The target is dihydrodipicolinate reductase from Rhodobacterales.

Target sequence: MRLTVFLLLSFSFSLARAESTLTGEAFDAFTKGHTLYYSQNGTIYGAESYFDNARVRWSFLDGNCIFGQWYQEGELICFDYGSDLAVQCWRFFKGENGLVAQFDGDDDSVPLYEAFRAPSPLECPGPDVGV

Starting antibody Fv, numbered sequentially along its heavy (H:) and light (L:) chains, while target residues take no prefix: VH: QVQLVQSGAEVRKPGASVKVSCKASGDTSTVIIFSWVRQAPGQGLEWMGGIFPKVQAANYAQAFQGRVTITANESTSTAYMELSSLRSEDTAIYYCARNVGKTVHLGYWGAGTLVTVSS VL: DIQMTQSPSTLSASIGDRVTITCRASEGINNGLAWYQQKPGKAPKLLIYKASTLQSGAPSRFSGSGSGTDFTLTISSLQPDDFATYYCQQYFNPPWTFGGGTKLEIK

Computed backbone of the complex, before any changes:
């Protein structure tokens, strides 16, 4: 009886899944040749430059940058930055004014939102905006 | 104290362009982001877009994409907004505003620039 | 776009009244909400950010509450200086949209 009411509410939550994750091909087309500056809850978080062949350059905007590559793993876009970071996988969605990224390791984390984009790649060492 | 000084009022005919400037002074922040917000007579506030001058990164509200260009000169702490193909409904006060800290909410505002579009 | 619906659009109140203004987001915005006050002929002025944090220099009679989709601005005891138009704005998900405004008028 209460389970039946919950099942109806659960099916209502299925409408949120109408936001399809980007495939690797779509992600590449939307990001390649740009640098995306992400915010989290309205706070500037970090930036990533996207190059040919799935190459990336990331900065936490603390005066440092790191290099890596992305690849598609199912519906996830995963980032490998080499020896000092575990591989990080994200679900990407296309919002009205840019990308939305949801971290796979914690479904309750606040998404990253593309706040700005630039045509120029990050210069390393990366920008320092006080972390 | 952060102060935003905007350029003076403008009058234009339909089909023309207008460019408004906004100079920030007294600012020691490491994250300086300008936004442009317009307000038509008797209407509410509308975010048009913004720019992060240090890294020359911008974003535009979709309603203005293709007609608005936001640029900045980091060394002079000056942002610019150019609106093209003006129509009478573009008559409005155009505000520049600036973020607080590392967040994008708008803590500092210019006095506004009236742009009048009339034939 | 996240749509921000303010209510009421116009509110009449007397000096000393407790006033509440509401703002509803079409999607969850966590606490990424700001409140602004605008007087005629003047630029908007930030009152509250992060839904409930009072901006430095704003009067303590202003308070904000809410998270997710439903937010409230409260003026505990209305003063003559408070007659203005109030706007909410979400800054969680671009574009950073404003509510339609609430004009607070003297009764």
């Amino acid at each position: 009886m209460r389970l039946t009411v919950f099942l109806l509410l659960s099916f209502s939550f299925s409408l949120a899944r109408a936001e399809s994750t980007l495939t690797g091909e779509a992600f590449d087309a939307f990001t390649k040749g740009h640098t995306l500056y992400y915010s989290q809850n309205g706070t500037i978080y970090g930036a990533e430059s996207y190059f040919d062949n799935a190459r990336v350059r990331w900065s936490f905007l603390d005066g440092n940058c790191i290099f890596g590559q992305w690849y598609q793993e199912g519906e996830l876009i995963c980032f490998d930055y080499g020896s000092d970071l575990a591989v990080q996988c994200w679900r990407f969605f296309k919002g009205e004014n840019g990308l939305v990224a949801q971290f796979d390791g914690d479904d309750d984390s606040v998404p990253l939102y593309e706040a700005f984009r630039a045509p120029s790649p990050l210069e390393c060492p990366g920008p320092d905006v006080g972390v | 104290q952060v102060q935003l000084v905007q350029s003076g009022a403008e009058v234009r005919k339909p089909g023309a362009s207008v460019k408004v400037s906004c100079k920030a002074s007294g600012d020691t922040s490491t994250v300086i982001i300008f936004s442009w917000v317009r307000q038509a007579p008797g209407q509410g506030l509308e975010w048009m877009g913004g720019i992060f001058p240090k890294v020359q990164a911008a974003n535009y509200a979709q309603a203005f994409q293709g007609r608005v260009t936001i640029t900045a000169n980091e060394s002079t702490s000056t942002a610019y907004m150019e609106l093209s193909s003006l129509r009478s409904e573009d008559t409005a006060i155009y505000y520049c505003a600036r973020n607080v800290g590392k967040t994008v909410h708008l803590g500092y505002w210019g006095a506004g620039t009236l742009v009048t579009v009339s034939s | 776009d996240i749509q921000m619906t303010q209510s009421p659009s116009t509110l009449s109140a007397s000096i000393g009244d407790r006033v509440t203004i509401t703002c509803r987001a079409s999607e969850g915005i966590n606490n990424g909400l700001a409140w602004y006050q605008q007087k005629p002929g003047k630029a908007p002025k930030l009152l509250i950010y992060k839904a409930s944090t009072l901006q430095s220099g704003a009067p303590s009679r202003f308070s904000g509450s809410g998270s997710g989709t439903d937010f409230t601005l409260t003026i505990s005891s209305l003063q003559p200086d408070d007659f203005a138009t109030y706007y909410c704005q979400q800054y969680f998900n671009p574009p950073w949209t404003f509510g339609g405004g609430t004009k607070l008028e003297i009764k």

Every structure and effect described here is a computed prediction, and no binding was measured.

## Variant 1

Q: What happens when the starting design takes H:T30I, H:G50K and L:G32R?

A: The combination is computed to be strongly unfavorable, and no reliable placement emerges. Isoleucine lacks the hydroxyl H:Thr30 can offer the Val129 backbone. The glycines just graze Phe116 and Asn41, respectively, and may leave little room for long, charged replacements.

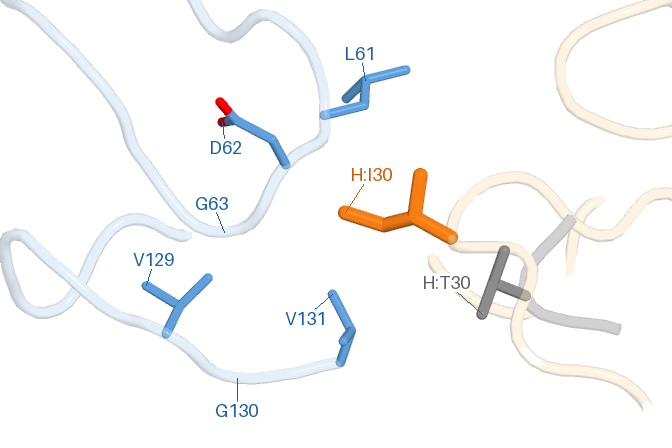
H:T30I near Val129, with the old side chain gray, the new one orange and target residues blue. The close-ups each come from a single predicted structure, whose polar contacts are dashed; the text counts only contacts that most of the models share.

## Variant 2

Q: How do H:I33M and H:A57Y fare?

A: They are predicted to destabilize the complex greatly, leaving its arrangement uncertain. H:Ile33 originally rests against Ile44 and Phe116, while H:Ala57 nestles among Tyr37, Phe116, Arg117 and Ala118. Tyrosine may be too big there, though methionine could also contribute.

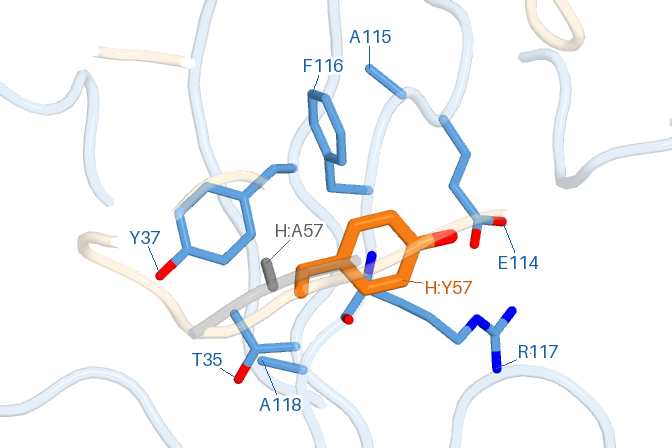
H:A57Y laid onto the earlier design's pose, beside Tyr37 and Phe116 to Ala118.

## Variant 3

Q: What about L:Y91W with L:F92L in CDR-L3?

A: The calculation strongly disfavors the pair and cannot dock it convincingly. In the lead, L:Tyr91 lies against Gly42, and L:Phe92 spans Asn41, Val110 and Tyr113. Enlarging one ring while removing its neighbor may spoil the fit.

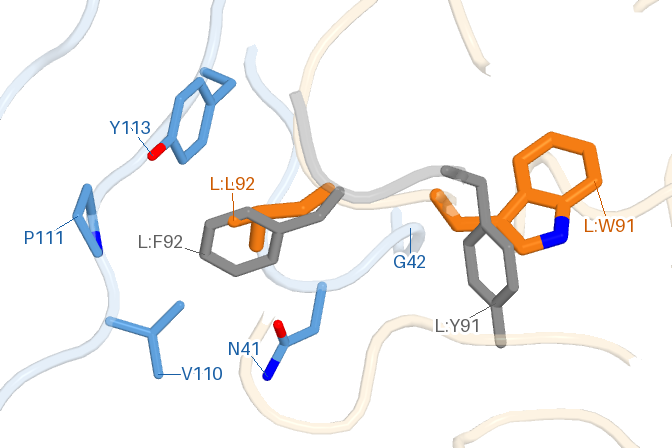
L:Y91W and L:F92L with Asn41, Gly42, Val110 and Tyr113.

## Variant 4

Q: Do L:N31S and L:G32A make a difference?

A: They are computed to be roughly neutral, so the starting design remains the current lead. Serine loses L:Asn31's hydrogen bond to Asn41, but L:Asn30 forms one, perhaps compensating. Alanine brushes Asn41 much as glycine did, and L:Pro94 slips off Tyr113.

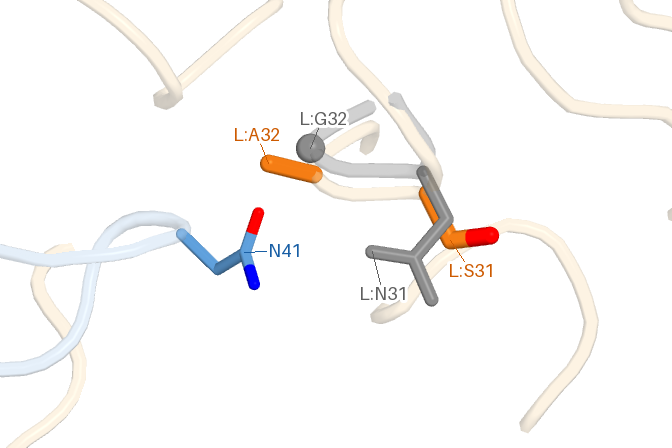
L:N31S and L:G32A beside Asn41.

## Variant 5

Q: What follows from H:I33L and L:G32F?

A: This variant is heavily disfavored by the calculation, with no trustworthy binding mode. Leucine shifts the branch of the side chain facing Ile44 and Phe116. Phenylalanine may crowd the Asn41 loop, consistent with L:32 so far tolerating only small residues.

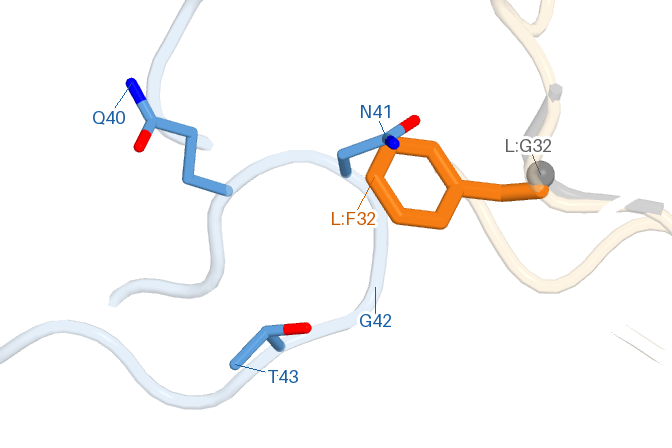
L:G32F laid onto the earlier design's pose, near Gln40 to Thr43.

## Variant 6

Q: Where do H:A58T and L:F92Y take the design?

A: Together they are predicted to stabilize the complex, and this becomes the current lead. H:Thr58 keeps the backbone hydrogen bond with Arg117, and L:Tyr92 still covers Asn41, Val110 and Tyr113. Threonine generally suits extended backbones, and tyrosine partly exposed sites, but the unchanged contacts do not explain the gain.

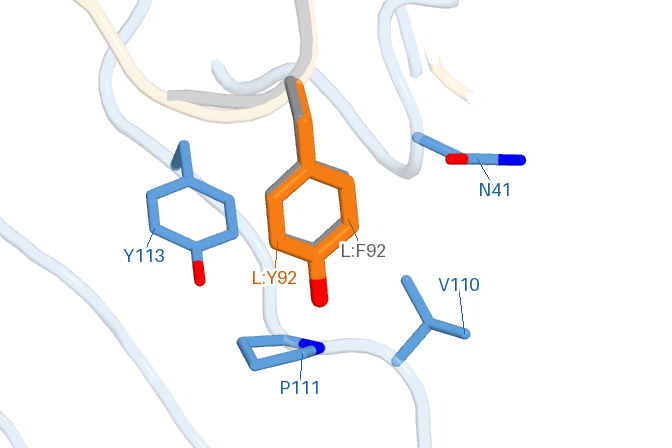
L:F92Y with Asn41, Val110 and Tyr113.

## Variant 7

Q: How does the new lead respond to L:N93F and L:P94D?

A: The pair is computed to be highly unfavorable, and the antibody's position becomes unclear. Both original residues lean on Tyr113. Replacing proline may loosen the loop, while a bulky ring and a negative charge may fit poorly there.

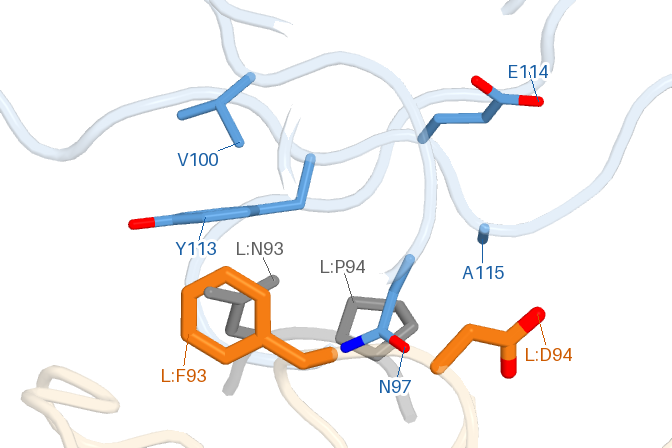
L:N93F and L:P94D near Asn97 and Tyr113.

## Variant 8

Q: What do H:T30V and L:Y92P do?

A: The calculation finds little difference, and the lead stays. Valine trades the hydrogen bond to Val129's backbone for nonpolar contact. Proline keeps Asn41 but gives up Val110 and Tyr113, and L:Asn30 leaves Asn41. A ring like tyrosine's thus seems dispensable at L:92, at least in this pairing.

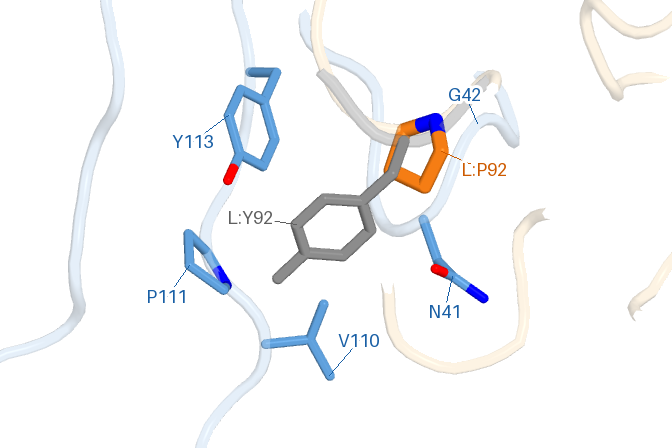
L:Y92P with Asn41, Val110 and Tyr113.

## Variant 9

Q: What is the effect of H:T30K, H:V55Y and L:N31D?

A: The trio is favored by the calculation and carries forward as the current lead. H:Tyr55 retains valine's contact with Tyr37 and also reaches Leu61, while L:Asp31 preserves the hydrogen bond to Asn41. H:Lys30 makes no lasting contact, H:Val31 and H:Phe52 release Val129, and L:Asn30 leaves Asn41. Tyrosine's broader packing plausibly helps, though its share is not isolated.

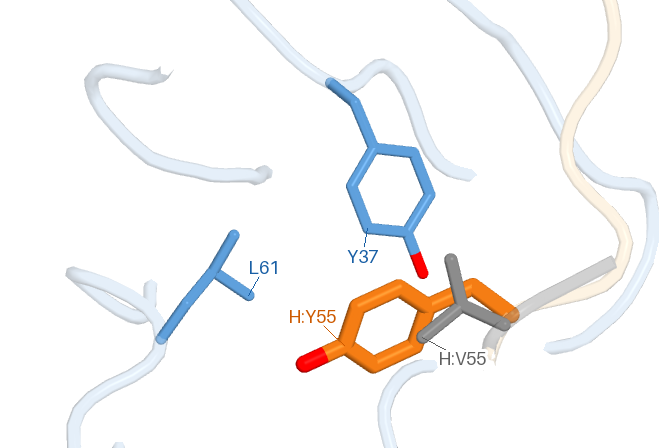
H:V55Y with Tyr37 and Leu61.

## Variant 10

Q: What comes of two leucines, H:F52L and H:V104L?

A: They are predicted to leave stability about unchanged and are not kept. H:Leu52 holds Tyr37 but loses Phe116, while H:Leu104 keeps its Gly42 contacts and adds Ile44. H:Tyr55 moves from Leu61 to Leu122 and Glu123, and the hydrogen bonds from H:Thr103 to Thr43 and L:Asp31 to Asn41 disappear. Gains and losses may cancel.

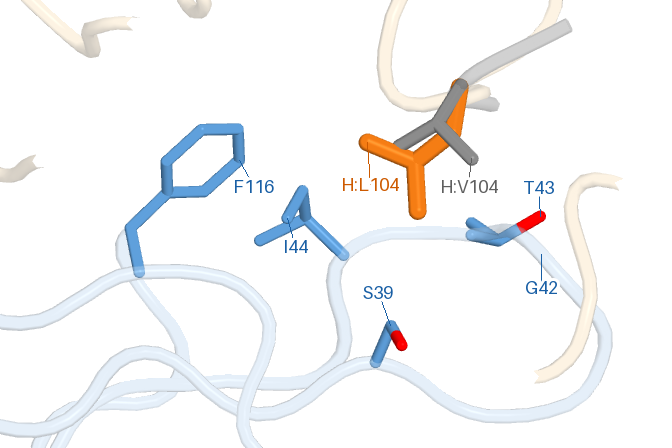
H:V104L with Gly42, Thr43 and Ile44.

## Variant 11

Q: How does the lead handle H:A57Y, H:T103Q and L:Y92L?

A: A large destabilization is predicted, with no dependable docking geometry. Tyrosine again fills alanine's snug site, glutamine may overshoot H:Thr103's partner Thr43, and leucine replaces the ring over Val110 and Tyr113. H:Tyr57 and L:Leu92 each appeared in an earlier heavy loss, so both are suspects.

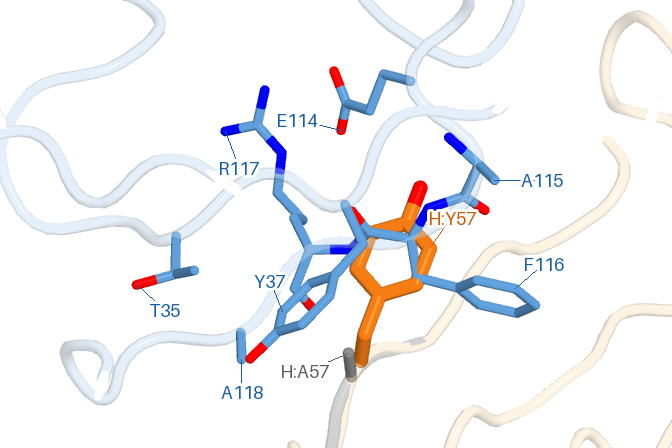
H:A57Y laid onto the earlier design's pose, with Tyr37, Phe116, Arg117 and Ala118.

## Variant 12

Q: What if H:F52L joins H:K102R and L:N93P?

A: The result is computed to be about neutral, so the lead stands. H:Leu52 touches both Tyr37 and Phe116, and L:Pro93 retains Tyr113. H:Arg102 keeps lysine's backbone pairing with Ile44 and adds side-chain hydrogen bonds to the Ile44 and Phe60 backbones. H:Val31 and H:Val104 reach Ile44, but H:Asn59 loses its bond to Asn97's backbone, and H:Thr103 its bond to Thr43.

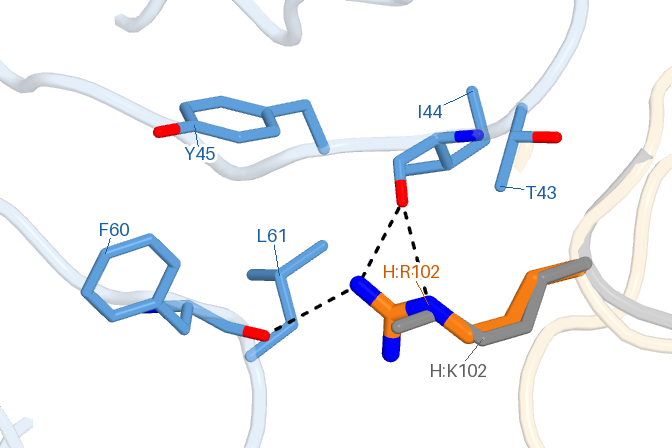
H:K102R with Ile44 and Phe60.

## Variant 13

Q: And H:K102R with L:N93P alone?

A: This pair is disfavored by the calculation and is dropped. Arginine makes the same added bonds, proline still meets Tyr113, and H:Val104 gains Ile44, so the contacts do not explain the decline. Comparison with variant 12 suggests that H:F52L offsets a cost of this pair.

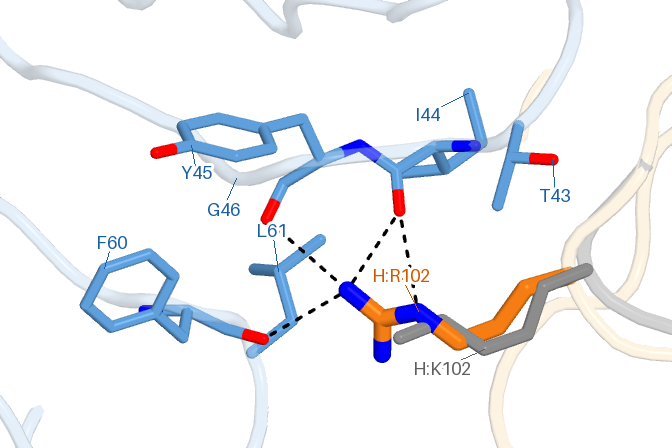
H:K102R with Ile44, Tyr45 and Phe60.

## Variant 14

Q: How do H:V31F and H:I33V compare with the lead?

A: They are computed to be unfavorable. H:Phe31, like the valine it replaces, finds no steady partner. H:Val33, a carbon shorter than isoleucine, keeps Phe116 but loses Ile44, which plausibly accounts for the cost.

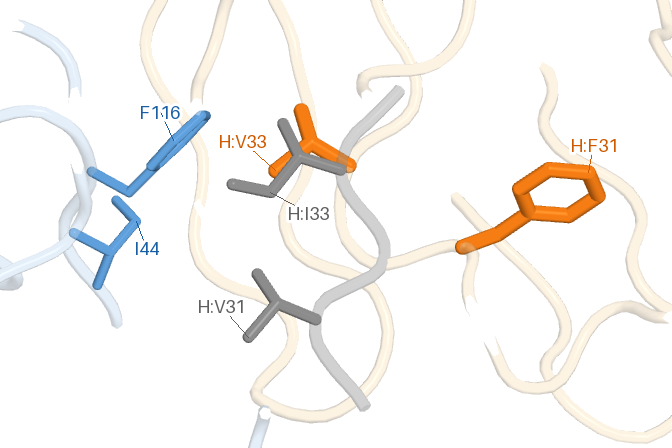
H:V31F and H:I33V with Ile44 and Phe116.

## Variant 15

Q: What results from H:G50M and H:A57D?

A: They are predicted to destabilize the complex severely. Methionine gains packing against Ala115 and Phe116, but aspartate loses Tyr37 and Arg117. H:Val104 gains Ile44 and L:Tyr91 a backbone bond with Gly42. However, H:Tyr55 leaves Leu61, and the bonds from H:Thr58 and H:Asn59 to the Arg117 and Asn97 backbones break. Added bulk or buried charge may push CDR-H2 off the target's strand.

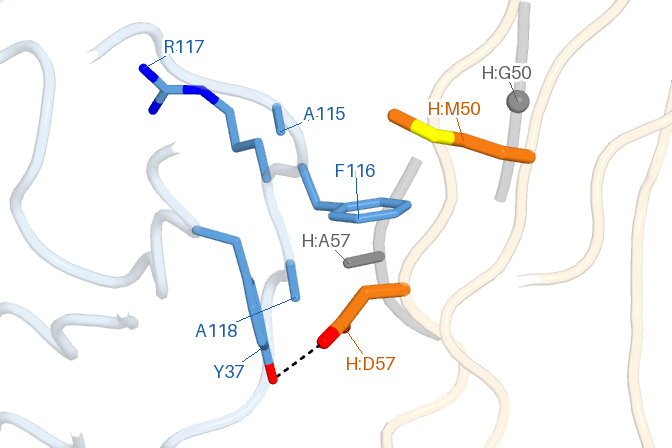
H:G50M and H:A57D with Tyr37 and Ala115 to Ala118.

## What the target asks of a binder

The best design is variant 9, carrying H:T30K, H:V55Y, H:A58T, L:N31D and L:F92Y. It is computed to be far more favorable than the start, with a confidently modelled interface.

Its sequence: VH: QVQLVQSGAEVRKPGASVKVSCKASGDTSKVIIFSWVRQAPGQGLEWMGGIFPKYQATNYAQAFQGRVTITANESTSTAYMELSSLRSEDTAIYYCARNVGKTVHLGYWGAGTLVTVSS VL: DIQMTQSPSTLSASIGDRVTITCRASEGINDGLAWYQQKPGKAPKLLIYKASTLQSGAPSRFSGSGSGTDFTLTISSLQPDDFATYYCQQYYNPPWTFGGGTKLEIK

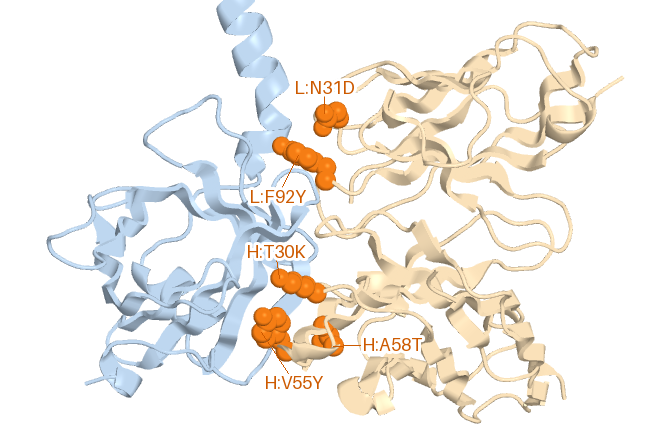
The final complex, with the target pale blue, the binder pale orange and changed side chains as orange spheres.

The predictions favor close nonpolar packing around Tyr37, Ile44 and Phe116: isoleucine at H:33, phenylalanine or leucine at H:52, tyrosine at H:55 and a small alanine at H:57. L:Trp96 also covers Ala115 and Phe116, though it was never varied.

Backbone hydrogen bonds appear to hold this patch in register, joining H:Thr58 to Arg117, H:Lys102 to Ile44 and H:Val104 to Gly42. Short polar side chains complete it, with H:Asn59 at Asn97 and Ala115, H:Thr103 at Thr43 and L:Asp31 at Asn41. The lead also sets L:Tyr91 against Gly42 and L:Tyr92 across Asn41, Val110 and Tyr113, although proline is tolerated at L:92. Contact with Val129 appears optional.

The predictions argue against bulk or charge at H:50, H:57 and L:32, against replacing H:Ile33, and against leucine at L:92 or the L:N93F and L:P94D pairing. Each warning rests on substitutions made in combination, so individual blame remains an inference.